# Reading a minibinder's interface with cyclic pyranopterin monophosphate synthase

On cyclic pyranopterin monophosphate synthase, a helix presents hydrophobic side chains flanked by charged and polar ones, next to a stretch of strand with accessible backbone. This is the surface that our 67-residue minibinder covers. Every structure and binding outcome here is a computer prediction, not a measurement.

Target sequence: MSFTHLDGAGHARMVDVTEKQPTVRAATAAALVRCAPAVVAALRDGAVPKGDVLAVARIAGIQAAKRTPELLPLAHVIGVHGASVDLSITDDGVEITATVRTADRTGVEMEALTAASVAALTIVDMVKGMDKATAIENVRLIAKTGGKSGDWVRES

Starting binder: MTPVEFLLAFLYRHFDAREVRGILRRARKRGVSEEEYAELNANNPGKFFRVLAAALEDYVNDPDDDQ

Co-folded model of the target and the binder:
Amino acid sequence: MSFTHLDGAGHARMVDVTEKQPTVRAATAAALVRCAPAVVAALRDGAVPKGDVLAVARIAGIQAAKRTPELLPLAHVIGVHGASVDLSITDDGVEITATVRTADRTGVEMEALTAASVAALTIVDMVKGMDKATAIENVRLIAKTGGKSGDWVRES
Amino acid sequence: MTPVEFLLAFLYRHFDAREVRGILRRARKRGVSEEEYAELNANNPGKFFRVLAAALEDYVNDPDDDQ
């Protein structure tokens, strides 16, 4: 951890990251949206009136990855150089996997988590007229690669 | 607002005009052009949403591919 040093008047200085080089980094996060059986059936049949729920959630998640510094005050501003949001309808709801990639000086764990979270919120928003009990569950980091700390994978 | 108008408004709210043009160019490569918006809105708004989602992903993954 680099230590920010103070000038002679005690004023805080910006953390100096000029020694870090951009490197390839990726992170994957997941979420589950729990839905009643009737909502699952509507998702499978394309019967939700507002449009294709999974396509809209994919769009929202990708956009959210790019906007993460606007939402999380301590997240660094970094370039999002790749993003995908994959959604799968299950008997209990929708499983979401968000992967974000960058070539930058910090990782993209929070970008992946934000993408999965906002995709989940979008599903809730689009189906709430059918079932207010639809819930977002188990938002978590699954894996990261790259950076000084190396690779990490969730064990279960 | 129609489904097509709704999604386009979202894009223009969150991306500048150059970025939206890049996204829409990629949608045209995937078979959805502006001439088709009225028909898609009436008959297959799901296709519009799916193609635009893929086009956005293409754009984010390679914004400099303006072919």
């Amino acid at each position: 951890m680099s230590f920010t040093h103070l000038d002679g008047a005690g004023h805080a200085r910006m953390v100096d990251v000029t020694e870090k080089q951009p490197t390839v980094r990726a992170a994957t996060a997941a979420a589950l949206v729990r839905c009643a059986p009737a909502v699952v059936a509507a998702l499978r049949d394309g019967a939700v009136p507002k449009g294709d729920v999974l396509a809209v959630a994919r769009i929202a998640g990708i956009q959210a990855a790019k906007r993460t510094p606007e939402l999380l005050p301590l997240a660094h501003v970094i370039g999002v150089h790749g993003a995908s949001v994959d959604l799968s309808i299950t008997d209990d709801g929708v499983e979401i996997t968000a992967t974000v990639r960058t070539a930058d000086r910090t990782g993209v764990e929070m970008e992946a988590l934000t993408a999965a979270s906002v995709a989940a919120l979008t599903i809730v928003d689009m189906v709430k007229g059918m079932d207010k009990a639809t819930a977002i569950e188990n938002v978590r980091l699954i894996a990261k690669t790259g950076g000084k700390s190396g690779d990490w994978v969730r064990e279960s | 607002m129609t489904p097509v108008e709704f999604l386009l408004a979202f894009l223009y709210r969150h991306f500048d005009a150059r970025e939206v043009r890049g996204i829409l160019r990629r949608a045209r490569k995937r078979g959805v052009s502006e001439e088709e918006y009225a028909e898609l809105n009436a008959n297959n708004p799901g296709k519009f949403f799916r193609v635009l989602a893929a086009a956005l992903e293409d754009y984010v993954n390679d914004p400099d591919d303006d072919q």

The binder meets this surface through helix 1, the following loop and helix 4. Each variant mutates the incumbent, the best design so far, and is compared with it. Mutations carry forward only when their variant becomes the incumbent.

## F15L

What happens when leucine replaces this loop phenylalanine?

Prediction: F15L ranks worse. The ring rests against target Q63 and K66, and with leucine the binder has no reliable placement. A broad, flat face may suit those long side chains better.

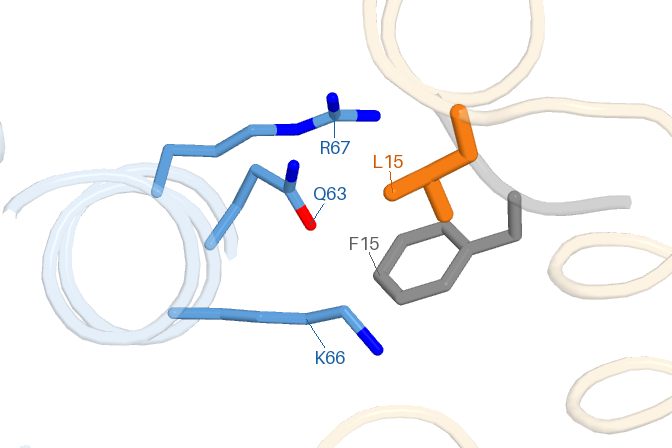
F15L beside target Q63, K66 and R67, with the old side chain gray, the new one orange and target residues blue. The close-ups each come from a single predicted structure, whose polar contacts are dashed; the description keeps to bonds found in a majority of the models.

## H14L, F49I and E57L

How do three aliphatic replacements fare across helices 1 and 4?

Prediction: The variant underperforms in silico. In the incumbent, H14 hydrogen-bonds to target Q63, F49 covers target G51, D52 and V56, and E57 forms a salt bridge with target R58. Leucine can supply neither polar interaction, but the new pose is uncertain and no single mutation can be blamed.

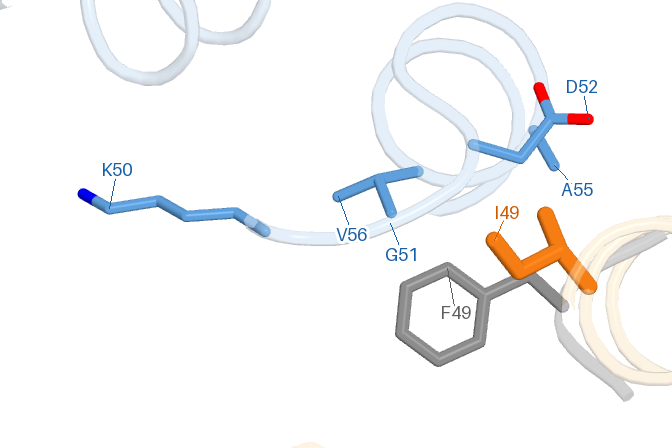
F49I overlaid on the incumbent's pose, near target G51, D52 and V56.

## F10M, R50A and A54L

What about methionine in helix 1, with alanine and leucine in helix 4?

Prediction: This combination ranks worse. Binder F10 lies against target I59 and Q63, R50 pairs with target D52, and A54 only grazes target R58. Losing the ring or the charge might explain why no dependable pose emerges, as might the added bulk.

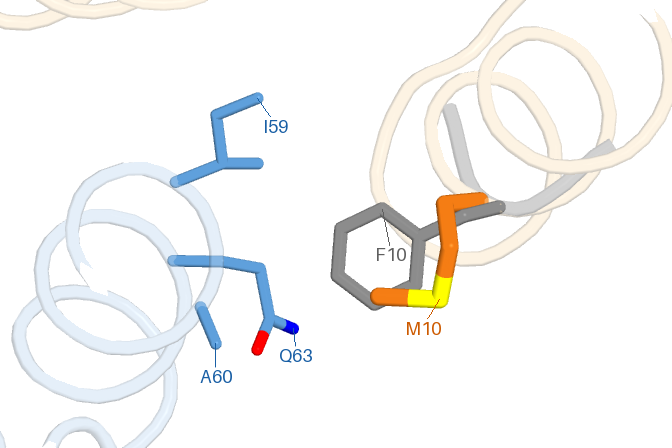
F10M superimposed on the incumbent's pose, with target I59, A60 and Q63.

## F15Y, E57L and N61I

What follows from adding a hydroxyl to the loop and making helix 4 more hydrophobic?

Prediction: The result is a worse ranking. Binder N61 hydrogen-bonds to target R101 and the backbone of target A83. An isoleucine side chain cannot do this, and E57L also removes a salt-bridging charge. The complex is too uncertain to show what tyrosine does.

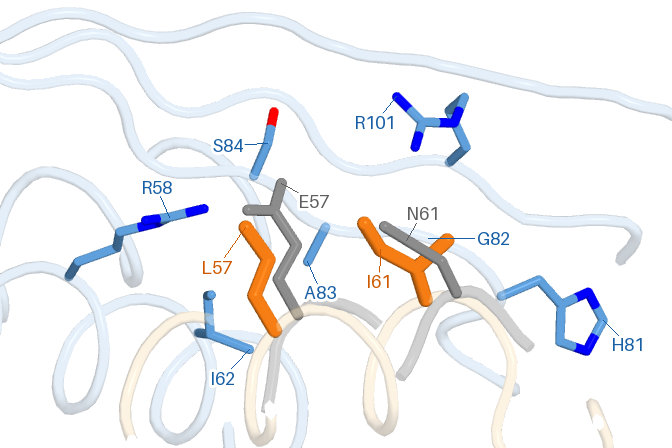
E57L and N61I on the incumbent's pose, near target R58, A83 and R101.

## F10Y, L56A and V60I

How does the interface respond to resizing three hydrophobic residues?

Prediction: The variant underperforms. On helix 4, L56 touches target I59 and I62, while V60 touches target I62 and G82. Alanine may leave a gap, or tyrosine and isoleucine may crowd their neighbours, but there is no trustworthy pose to check.

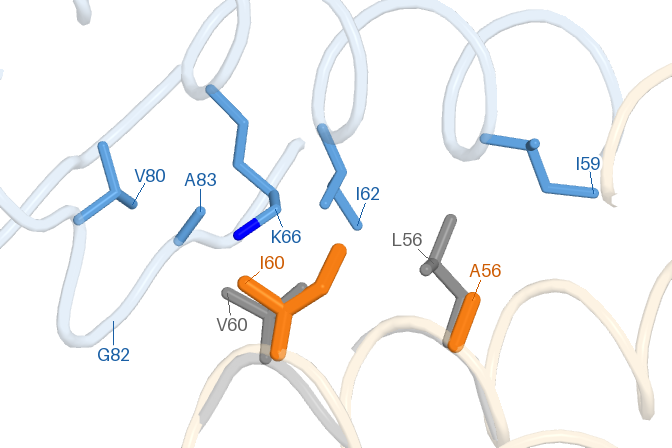
V60I and L56A overlaid on the incumbent's pose, with target I59, I62 and G82.

## N61F

What does an aromatic ring do in place of this helix 4 asparagine?

Prediction: N61F ranks worse. The ring cannot reproduce the hydrogen bonds to target A83 and R101, and the binder's placement becomes uncertain. This site probably prefers a compact polar group.

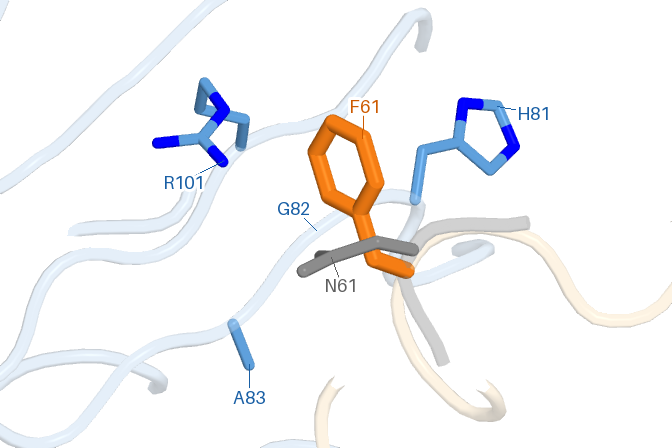
N61F among target H81, G82, A83 and R101.

## R13A, R26H and L56F

What if helices 1 and 2 each lose an arginine while helix 4 gains a ring?

Prediction: The variant ranks better and becomes the incumbent. F56 keeps leucine's contacts with target I59 and I62 and also reaches target Q63 and K66. Binder positions 13 and 26 make no consistent contact before or after.

Elsewhere, H14 trades packing against target Q63 for a backbone hydrogen bond, E19 meets target K66, and F15 takes over from L7 and F10 against target I59. The ring's reach plausibly helps, although this variant cannot separate the three mutations.

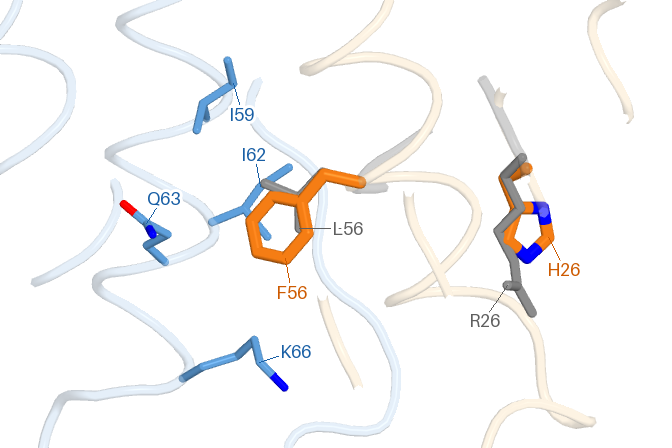
L56F and R26H, with target I59, I62, Q63 and K66.

## E57F

How does a ring fare one position further along helix 4?

Prediction: E57F ranks far worse. Glutamate leans on target I62 and S84 while pairing with target R58. Phenylalanine yields no reliable pose, suggesting that hydrophobic bulk cannot stand in for that charge pair.

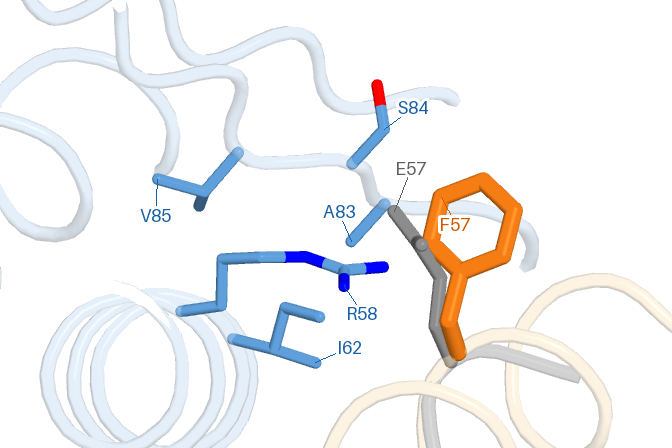
E57F superimposed on the incumbent's pose, near target R58, I62 and S84.

## E19Q, E57F and V60I

What happens when two glutamates turn neutral and a valine grows?

Prediction: The variant underperforms by a wide margin. Binder E19, on helix 2, forms a salt bridge with target K66, so this set removes the partners of both target K66 and R58. The pose is unresolved, and E57F alone could account for the drop.

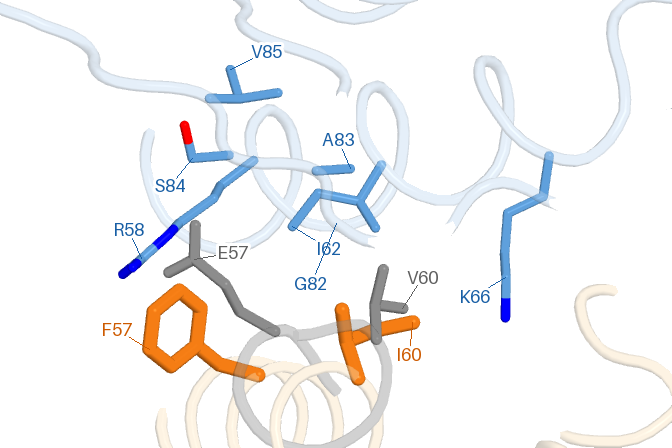
V60I and E57F beside target R58, I62, G82 and A83.

## H14D, A53E and V60Y

How are two added acids and a tyrosine received?

Prediction: They rank far worse together. Binder H14 makes backbone hydrogen bonds with target Q63 and R67, A53 nestles among target A55, R58 and I59, and V60 meets target I62, G82 and A83. Crowding at binder position 53 or 60 is possible, but no dependable pose confirms it.

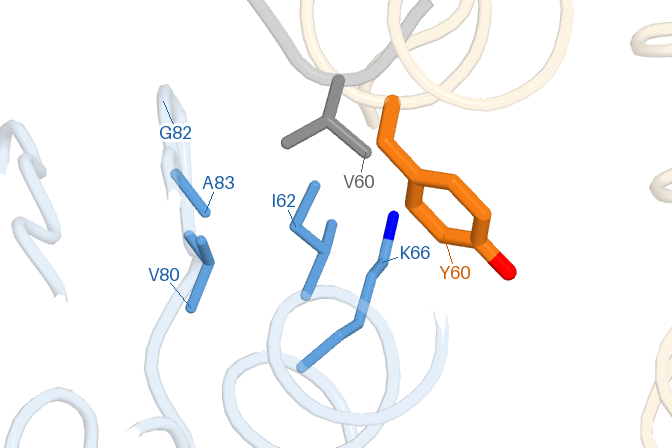
V60Y with target I62, K66, V80, G82 and A83.

## F49I

What does this helix 4 mutation do on its own?

Prediction: F49I underperforms heavily. The incumbent's F49 rests on target V56, whereas the variant cannot be placed with confidence. The shorter, branched isoleucine may fail to cover the same surface.

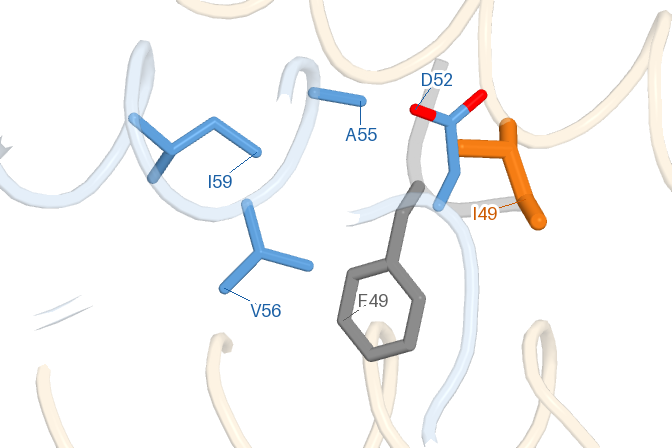
F49I near target D52, A55, V56 and I59.

## H14R

How does arginine compare with histidine at the end of helix 1?

Prediction: H14R outperforms the incumbent in silico and replaces it. The backbone hydrogen bonds with target Q63 and R67 persist, while F15 loses touch with target I59. These contacts do not explain the gain.

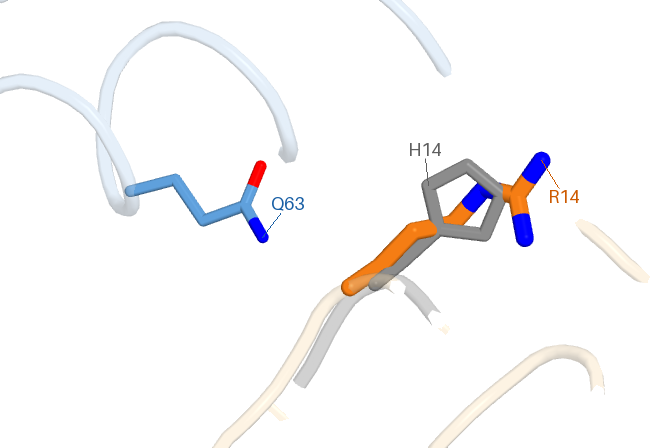
H14R beside target Q63.

## F56L

What happens when binder position 56 returns to leucine?

Prediction: The reversion ranks far worse. F56 now spans target I62, Q63 and K66, while leucine touches target I59 and I62. This isolates the ring's value, which probably comes from reaching further along the target helix.

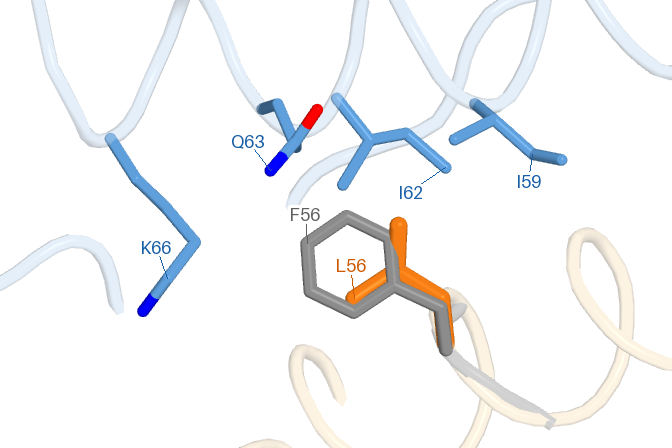
F56L against target I59, I62, Q63 and K66.

## A53M

What does a longer hydrophobic side chain do here on helix 4?

Prediction: A53M underperforms by a large margin. Alanine's methyl sits against target A55, R58 and I59, and methionine leaves the pose uncertain. As with the variant containing A53E, lack of room is a likely reason.

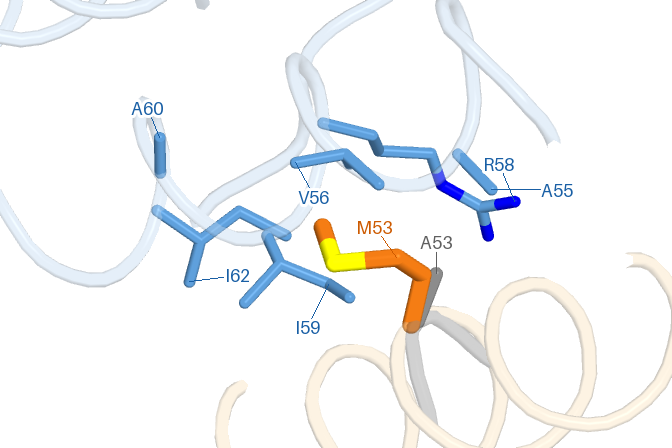
A53M on the incumbent's pose, among target A55, R58 and I59.

## F15Y, F56L and E57F

What if the ring shifts one position along helix 4 and the loop takes tyrosine?

Prediction: The ranking is far worse. No reliable complex emerges, and F56L and E57F each cause a large drop alone. Whether tyrosine could keep F15's contact with target Q63 remains open.

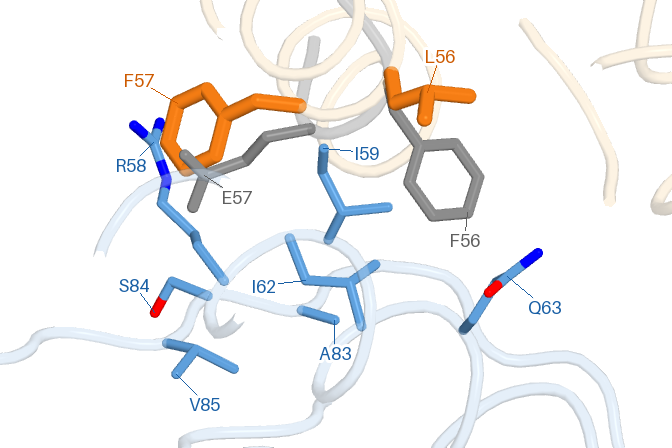
E57F and F56L overlaid on the incumbent's pose, with target R58, I59, I62 and Q63.

## F15M

How does methionine compare with the loop's phenylalanine?

Prediction: F15M ranks far worse. F15 lies against target Q63, and the variant has no well-defined placement. Together with F15L, this suggests that ring shape matters beyond hydrophobicity.

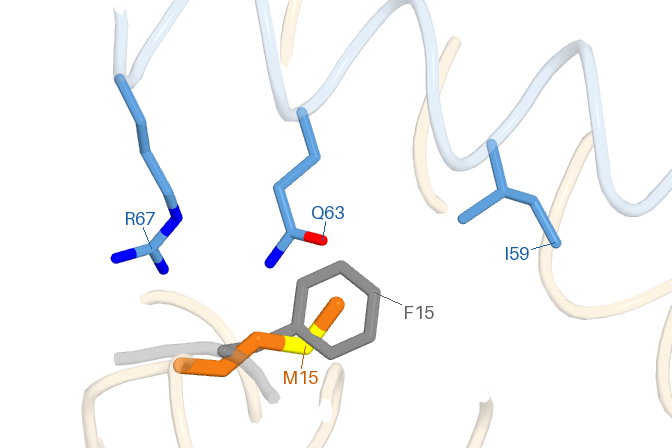
F15M near target I59, Q63 and R67.

## A54D

What comes of putting an acid at this helix 4 position?

Prediction: A54D ranks better and is carried forward. Alanine only brushes target R58, whereas aspartate forms a salt bridge with it. Arginine can engage more than one carboxylate, so D54 likely complements binder E57.

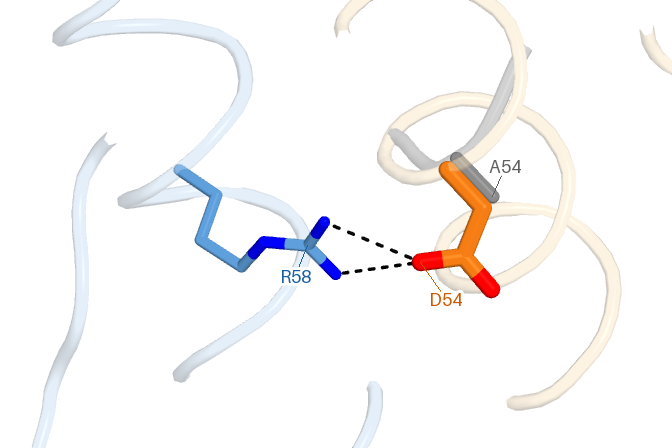
A54D beside target R58.

## F6E, D16T and D64N

What if helix 1 gains an acid while two loop positions lose theirs?

Prediction: The variant outperforms the incumbent and takes its place. None of the original residues contacts the target consistently, and among the replacements only T16 grazes it, at target R67. Binder Q67 gains a hydrogen bond to target K66. The benefit may be indirect and cannot be assigned to one mutation.

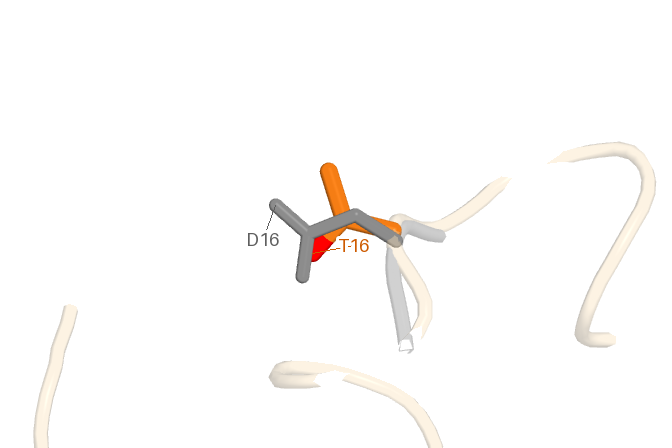
D16T, with no target residue close enough to be drawn.

## The resulting design

Best sequence overall: MTPVEELLAFLYARFTAREVRGILRHARKRGVSEEEYAELNANNPGKFFRVLADAFEDYVNDPNDDQ

It carries F6E, R13A, H14R, D16T, R26H, A54D, L56F and D64N. It ranks far better than the start, with a confidently predicted interface.

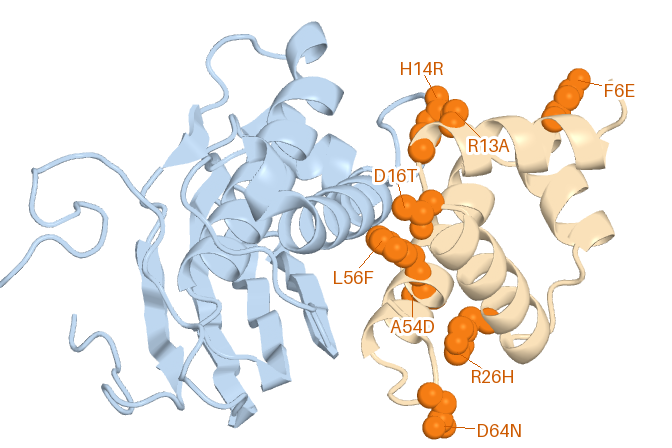
The whole complex, with the target pale blue, the binder pale orange and side chains that differ from the start as orange spheres.

## What this target wants from a binder

The predictions favor a helix 4 whose nonpolar face follows the target helix: F49 on target V56, L52 and a small A53 on target I59, an aromatic F56 across target I62, Q63 and K66, and V60 on target I62 and G82. Alongside that face, they favor acids at binder positions 54 and 57 for target R58, and asparagine at 61 for target A83 and R101.

Outside helix 4, the preferred design keeps F15 against target I59 and Q63, with arginine at binder position 14. Binder E19 pairs with target K66 and R67, although its contribution is never isolated.

For predicted binding, avoid enlarging binder A53, replacing E57 or N61 with hydrophobic bulk, or exchanging the rings at 15, 49 and 56 for nonaromatic side chains.